Target, a Bacillus phage ABA sandwich domain-containing protein: MEQGQYKHVNALVVERCLKWTKRTVPNNDQGLPYYAEFWVDEKGDKMEPTNFWNPASNEGDGIKFASMLLGMGYMVNTYRIREHHTIVEIVEDMEGGQKWTAEATVWQLALCLCALKTKNVDVSAWEDKEKKGIEYGIEFCQ

Starting design, a 93-residue helical minibinder: SEEEIEEEEEEIIKEFKKIHSRPNRAVYKILIAAVKKENGSSISDLSEEELNSEIEELKKKNPGVQEFLIFFVIYQLVMSDILYLLLEAVRKR

Here is the predicted structure of the unmutated complex.
Amino acid sequence: MEQGQYKHVNALVVERCLKWTKRTVPNNDQGLPYYAEFWVDEKGDKMEPTNFWNPASNEGDGIKFASMLLGMGYMVNTYRIREHHTIVEIVEDMEGGQKWTAEATVWQLALCLCALKTKNVDVSAWEDKEKKGIEYGIEFCQ
Amino acid sequence: SEEEIEEEEEEIIKEFKKIHSRPNRAVYKILIAAVKKENGSSISDLSEEELNSEIEELKKKNPGVQEFLIFFVIYQLVMSDILYLLLEAVRKR
Repeated sequence: MEQGQYKHVNALVVERCLKWTKRTVPNNDQGLPYYAEFWVDEKGDKMEPTNFWNPASNEGDGIKFASMLLGMGYMVNTYRIREHHTIVEIVEDMEGGQKWTAEATVWQLALCLCALKTKNVDVSAWEDKEKKGIEYGIEFCQ
Repeated sequence: SEEEIEEEEEEIIKEFKKIHSRPNRAVYKILIAAVKKENGSSISDLSEEELNSEIEELKKKNPGVQEFLIFFVIYQLVMSDILYLLLEAVRKR
């Protein structure tokens, strides 16, 4: 199962960027109540099932996460340089606004690493792993 | 030569950034203006957490806002793939 490959990155995104907590809540899909574990926000609103929120590895969840960052007032810019080399740039929209960048072999991972940098999380261990897959592309593009 | 290819790639990336940074800023300004219109207050008076709360309320009252933000992210990914294809075309020569 590849879903857990970047479990720690996903957990940090939830904790540091989204501030969601786990809660077992009623899930009334199709009119039948049952209980499932969800991420809930600070207001207690149900967000995503914990087993199906993987923004670092799943592009669809990455798209949802990027839309949340836009809703938080960040500009998010994406540049795919090579097949396995994507750069993400996050910018605060204010005069002299701070900018963060991260790079990875897939877009959604670059997005999550960049977002964690906005919260002062050290992502160098994951960046070092990704360097093997994007080697030379970074040097030519910079 | 390899140096000429690298220079051409750098110029393409530079032009891409120049062209596509403006739509991202415009989307953000539209979202902020919508929040200001609903609240009648300056965005500069709101903390990041307060702004997030206002945007979440806006999304609940206007489901099209969330759909628009998702659509805009998809648009950015398509444009990023076009950049990649342009760079590949240069490298194949």

The site comprised a helical surface of the target (including I63, A66, S67, L70 and W107), the adjoining strand from M75 to R82, and charged loop residues such as K43, D45 and D93. Binder helix 3 lay against both the helical surface and the strand, helix 1 met the strand, and helix 2 reached the charged rim.

Nothing was measured in the laboratory; every structure and every effect was a computed prediction. Each candidate was made from, and compared with, the best design so far, called the template. Residues below belong to the binder unless assigned to the target.

Y28R was evaluated for its effect on binding, and the prediction was favorable. In helix 1, arginine rested against target G73 just as tyrosine had, while E9 lost its salt bridge to target R82. These contacts did not explain the gain. Y28R was carried forward into the template.

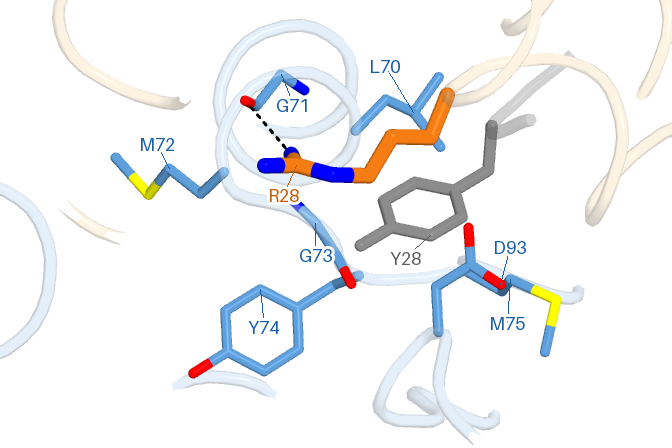
Y28R near target G73, M75 and D93, with the old side chain gray, the new one orange and target residues blue. In every panel, a dashed line is a polar contact in that particular model; only those that persist from model to model count as bonds in the text.

For the candidate carrying Y84F, predicted association was on par with the template. Either ring at this helix 3 position lay against target R80, R82 and E83, suggesting that the hydroxyl added little. Tyrosine was retained.

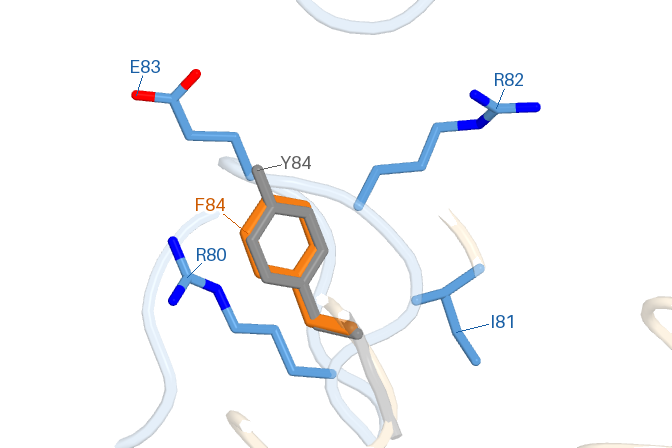
Y84F beside target R80, I81, R82 and E83.

Against the target, D81E made for an essentially unchanged binder in the prediction. Both acids formed a salt bridge from helix 3 to target R80, whose flexible side chain could presumably accommodate the extra methylene. The template kept aspartate.

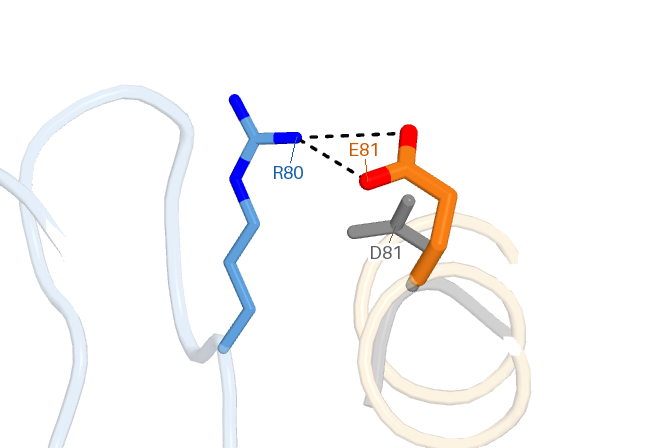
D81E with target R80.

Q76N and L83V were evaluated together, and the computed effect on binding was unfavorable. In helix 3, Q76 had hydrogen-bonded to the backbone of target V76 and L83 had leaned on target Y79; neither replacement held a stable contact. Both shorter side chains probably fell short of the strand, although their effects could not be separated. Neither was kept.

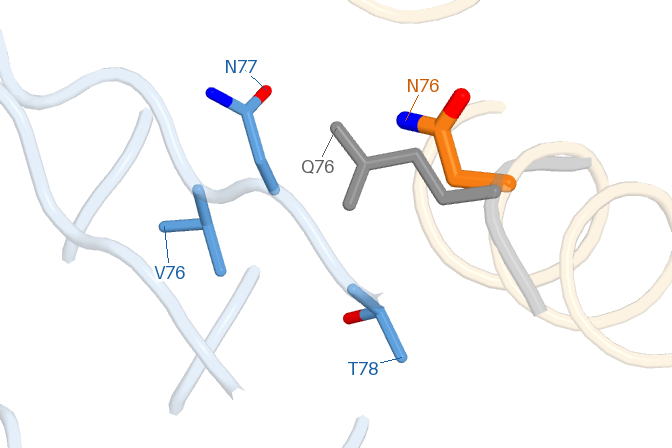
Q76N alongside target V76, N77 and T78.

With I74V and L87Q, predicted association was strongly disfavored relative to the template. I74 and L87, both in helix 3, had made nonpolar contacts with target I63 and I81, respectively, and the candidate could not be placed reliably on the target. Trimming one hydrophobic side chain and making the other polar may have undermined that packing. The pair was discarded.

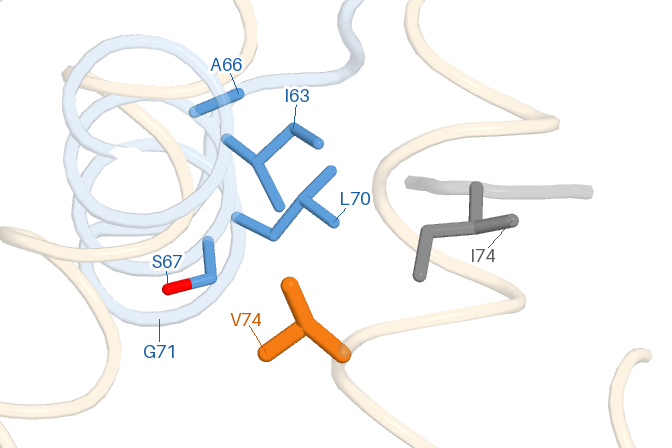
I74V laid onto the template's pose, with target I63, A66 and S67.

L77H with Y84F made for a worse predicted binder and was set aside. L77 in helix 3 had nestled against target I63 and W107; histidine kept the tryptophan contact but exchanged the isoleucine for packing and a hydrogen bond with target E59. F84 preserved the ring contacts and added a backbone hydrogen bond with target R80. Because Y84F alone had been neutral, the likelier cause was polar histidine in a hydrophobic patch.

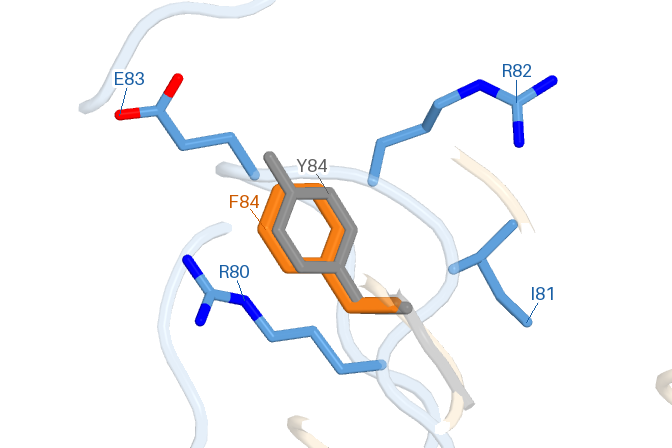
Y84F next to target R80, R82 and E83.

When V27A and R91K were evaluated, the prediction for binding was strongly unfavorable. V27 in helix 1 had only grazed target L70. R91 in helix 3 had hydrogen-bonded to the backbone of target I81 and lain against target R82 despite their like charges. No dependable complex emerged, and the candidate was dropped. Lysine lacks arginine's flat guanidinium group, which may have mattered, but V27A could also have contributed.

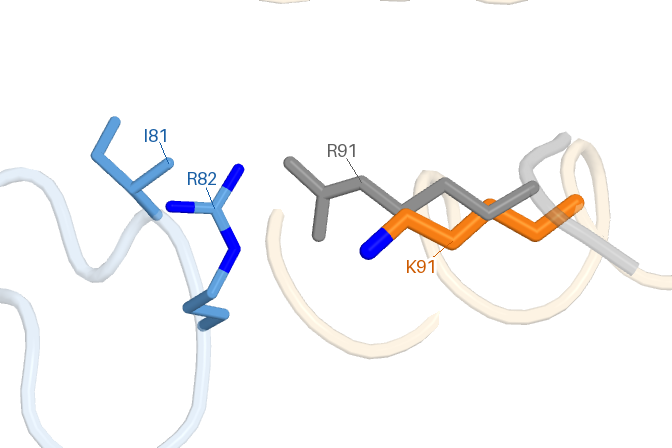
R91K near target I81 and R82.

For the candidate carrying K17V and L69M, modelled association was heavily disfavored. Valine in helix 1 maintained lysine's contact with target Y79, whereas position 69 in helix 3 shifted from target S67 to target L70 and G71. Elsewhere, N24, R28 and E57 lost their respective contacts with target N77, G73 and K43. This suggested a wider disturbance, attributable to neither mutation alone, and the template stood.

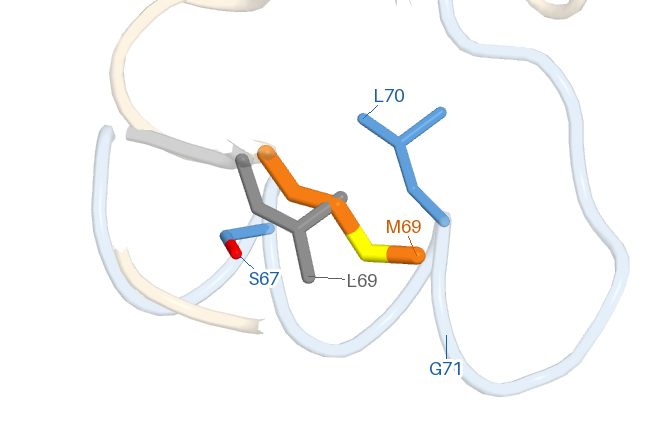
L69M with target S67, L70 and G71.

N52E made for a binder predicted to match the template and was not adopted. Asparagine in helix 2 had touched target M72 and hydrogen-bonded to its backbone. Glutamate, whose charged side chain cannot donate a hydrogen bond, kept only the packing. A new salt bridge between R28 and target D93 may have offset the loss.

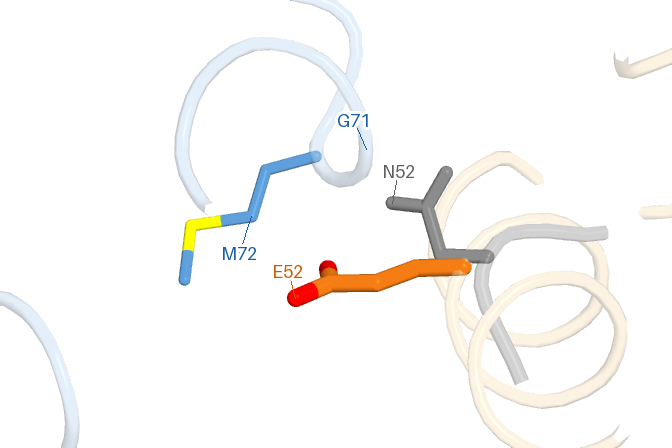
N52E beside target G71 and M72.

L31W was assessed for its effect on binding, and the computed call was strongly unfavorable. Leucine in helix 1 had lightly brushed target L70 and G71; tryptophan found no lasting contact, and K60 lost its salt bridge to target D45. The bulky ring may have disturbed how the binder's helices sat on the target. Leucine stayed.

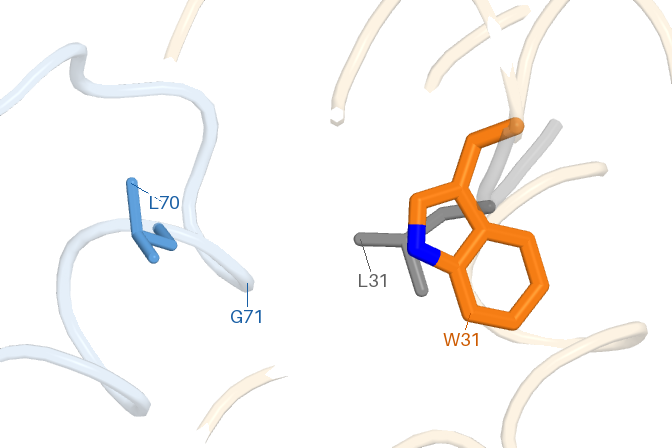
L31W near target L70 and G71.

With R25V and S80D, predicted association fell far below that of the template, which was retained. R25 in helix 1 had rested on target M75, while S80 in helix 3 had fitted against target T78 and hydrogen-bonded to the backbone of target R80. The candidate's placement was uncertain. A carboxylate so close to the strand could be costly to bury, although S80D was not tested alone.

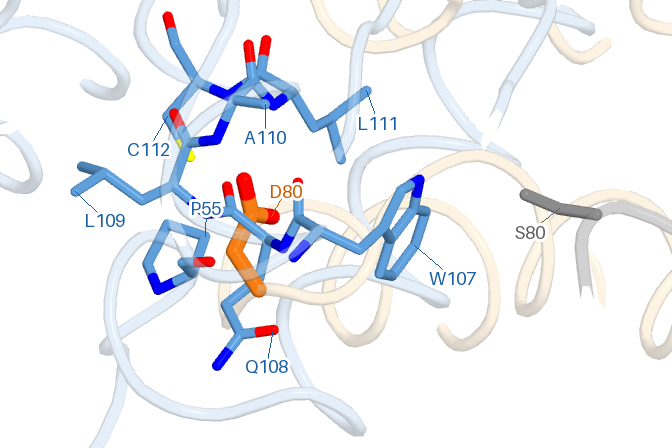
S80D laid onto the template's pose, with target P55 and W107 through C112.

Against the target, K17R made for an equivalent binder by prediction. Arginine lay against target Y79 as lysine had, consistent with either long side chain offering its aliphatic portion to the ring. The template kept lysine.

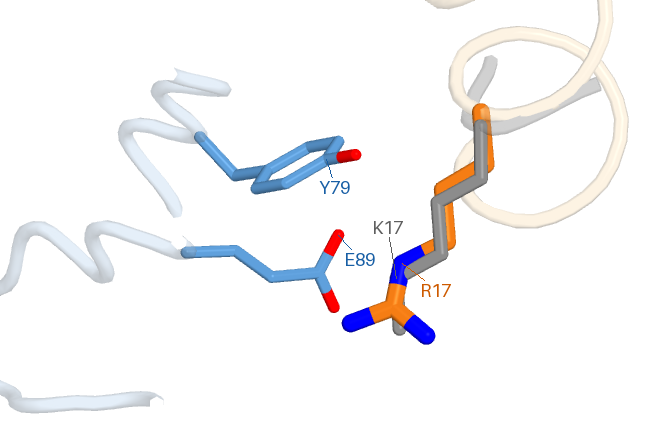
K17R with target Y79 and E89.

L31R and R91L were evaluated jointly, and the expected effect on binding was strongly unfavorable. The mutations introduced a charge where L31 had skimmed target L70 and G71, and removed the group that had bonded to the backbone of target I81. Without a trustworthy arrangement of the complex, either remained a plausible cause, and both were rejected.

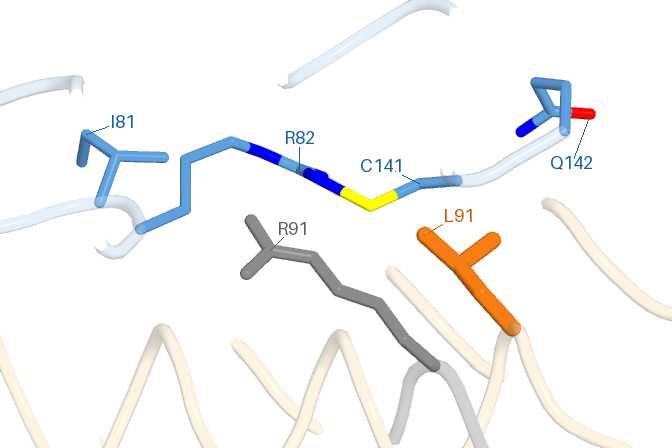
R91L with target I81, R82, C141 and Q142.

For the candidate carrying R28M, predicted association was disfavored relative to the template. Methionine gave up arginine's contact with target G73, and N24, E57 and K60 lost their polar links to target N77, K43 and D45. New contacts from E9 to target R82 and from R25 to target D93 apparently did not compensate. Arginine was kept; its advantage over both tyrosine and methionine suggested that positive charge suited the neighborhood of target D93.

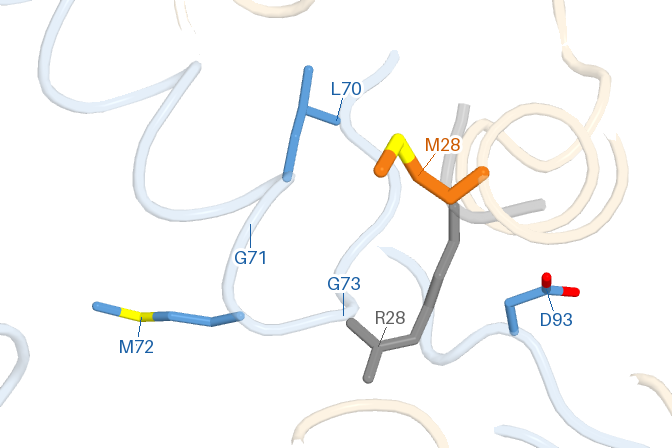
R28M near target G71, M72, G73 and D93.

R25V with L77F made for a poorer binder in the prediction and was not kept. Valine lost arginine's contact with target M75. Phenylalanine stayed on target W107 but touched target E59 instead of target I63, and Q76 lost its hydrogen bond to target V76. The shift resembled that of histidine, hinting that rings fitted position 77 less well than leucine, though R25V may have shared the cost.

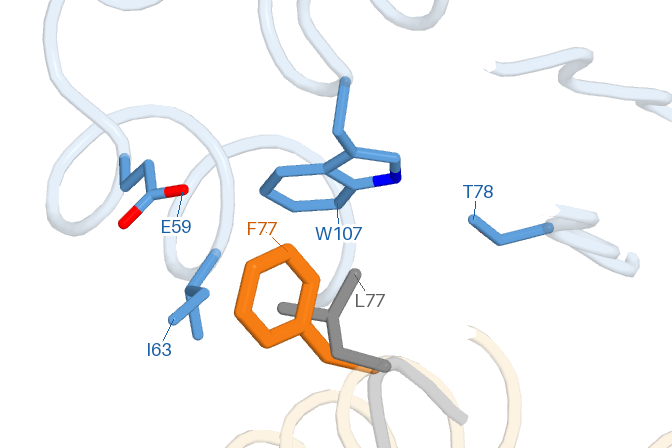
L77F among target E59, I63, T78 and W107.

R91Y was evaluated alone, and the predicted effect on binding was strongly unfavorable. No reliable binding geometry remained, and the template was unchanged. This candidate isolated position 91 and agreed with the lysine and leucine candidates. Arginine's hydrogen bond to the backbone of target I81 and its packing with target R82 seemed to outweigh the charge repulsion.

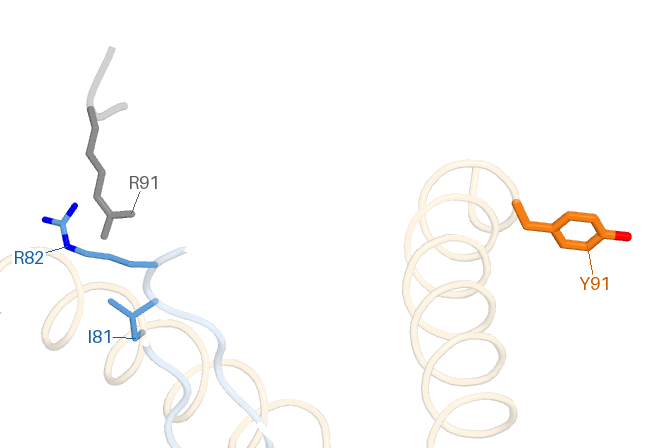
R91Y laid onto the template's pose, with target I81 and R82.

For the candidate carrying H20N and N39L, predicted association was favored over the template. Both positions lay in helix 1. Histidine had pressed against target N77, which asparagine scarcely reached, and position 39 had no persistent target contact before or after. R28 also left target G73. The contacts did not account for the gain, and neither mutation could be credited alone. Both were carried forward.

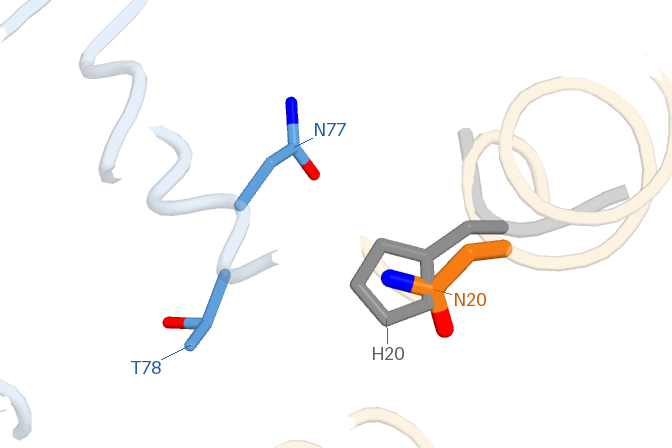
H20N beside target N77 and T78.

I13N made for a much worse predicted binder than the new template and was discarded. Isoleucine in helix 1 had packed with target I81; asparagine made only glancing contact, and R25 came away from target M75. A polar amide was probably a poor partner for this hydrophobic point on the strand.

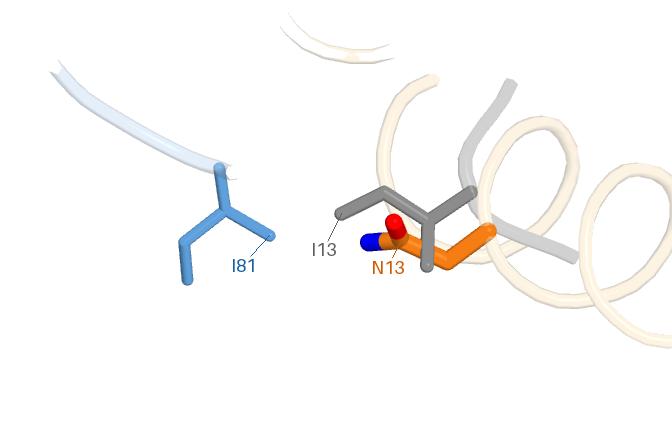
I13N with target I81.

R25K and L83D were evaluated together, and the computed call on binding was strongly unfavorable. The original residues had contacted target M75 and Y79, respectively, and the candidate could not be positioned with confidence. Replacing leucine with an acid beside an aromatic ring was the harsher chemical change, but its share of the loss was not isolated. Neither mutation was adopted.

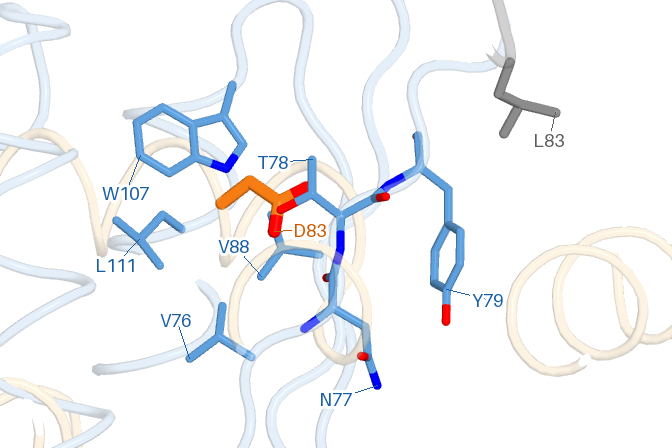
L83D laid onto the template's pose, with target V76, N77, T78 and Y79.

The best design overall carried Y28R, H20N and N39L, had a confidently modelled interface, and was predicted to bind better than the start: SEEEIEEEEEEIIKEFKKINSRPNRAVRKILIAAVKKELGSSISDLSEEELNSEIEELKKKNPGVQEFLIFFVIYQLVMSDILYLLLEAVRKR

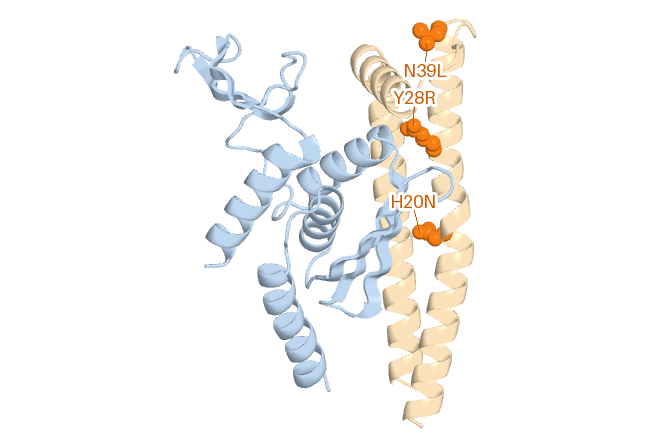
The final complex, with the target pale blue, the binder pale orange and the side chains changed by Y28R, H20N and N39L as orange spheres.

Overall, the predictions favored a helix 3 that presented nonpolar side chains (L69, F72, V73, I74 and L77) to the target's helical surface, with leucine apparently preferable to a ring at 77. Along the strand, I13 and L87 covered target I81, while F16, K17 and L83 surrounded target Y79. N24, Q76, S80 and R91 supplied hydrogen bonds to the strand's backbone, and R28, E57, K60 and D81 met opposite charges on the target.

Single mutations gave the clearest support for a hydrophobic residue at 13, arginine at 28 and 91, and leucine over tryptophan at 31; N20 and L39 were favored as a pair. The predictions tolerated lysine or arginine at 17, asparagine or glutamate at 52, either acid at 81, and tyrosine or phenylalanine at 84. With less certainty, because the mutations came in pairs, they argued against shortening 17, 25, 74, 76 or 83, placing methionine at 69, introducing polarity at 77 or 87, and putting an acid at 80 or 83.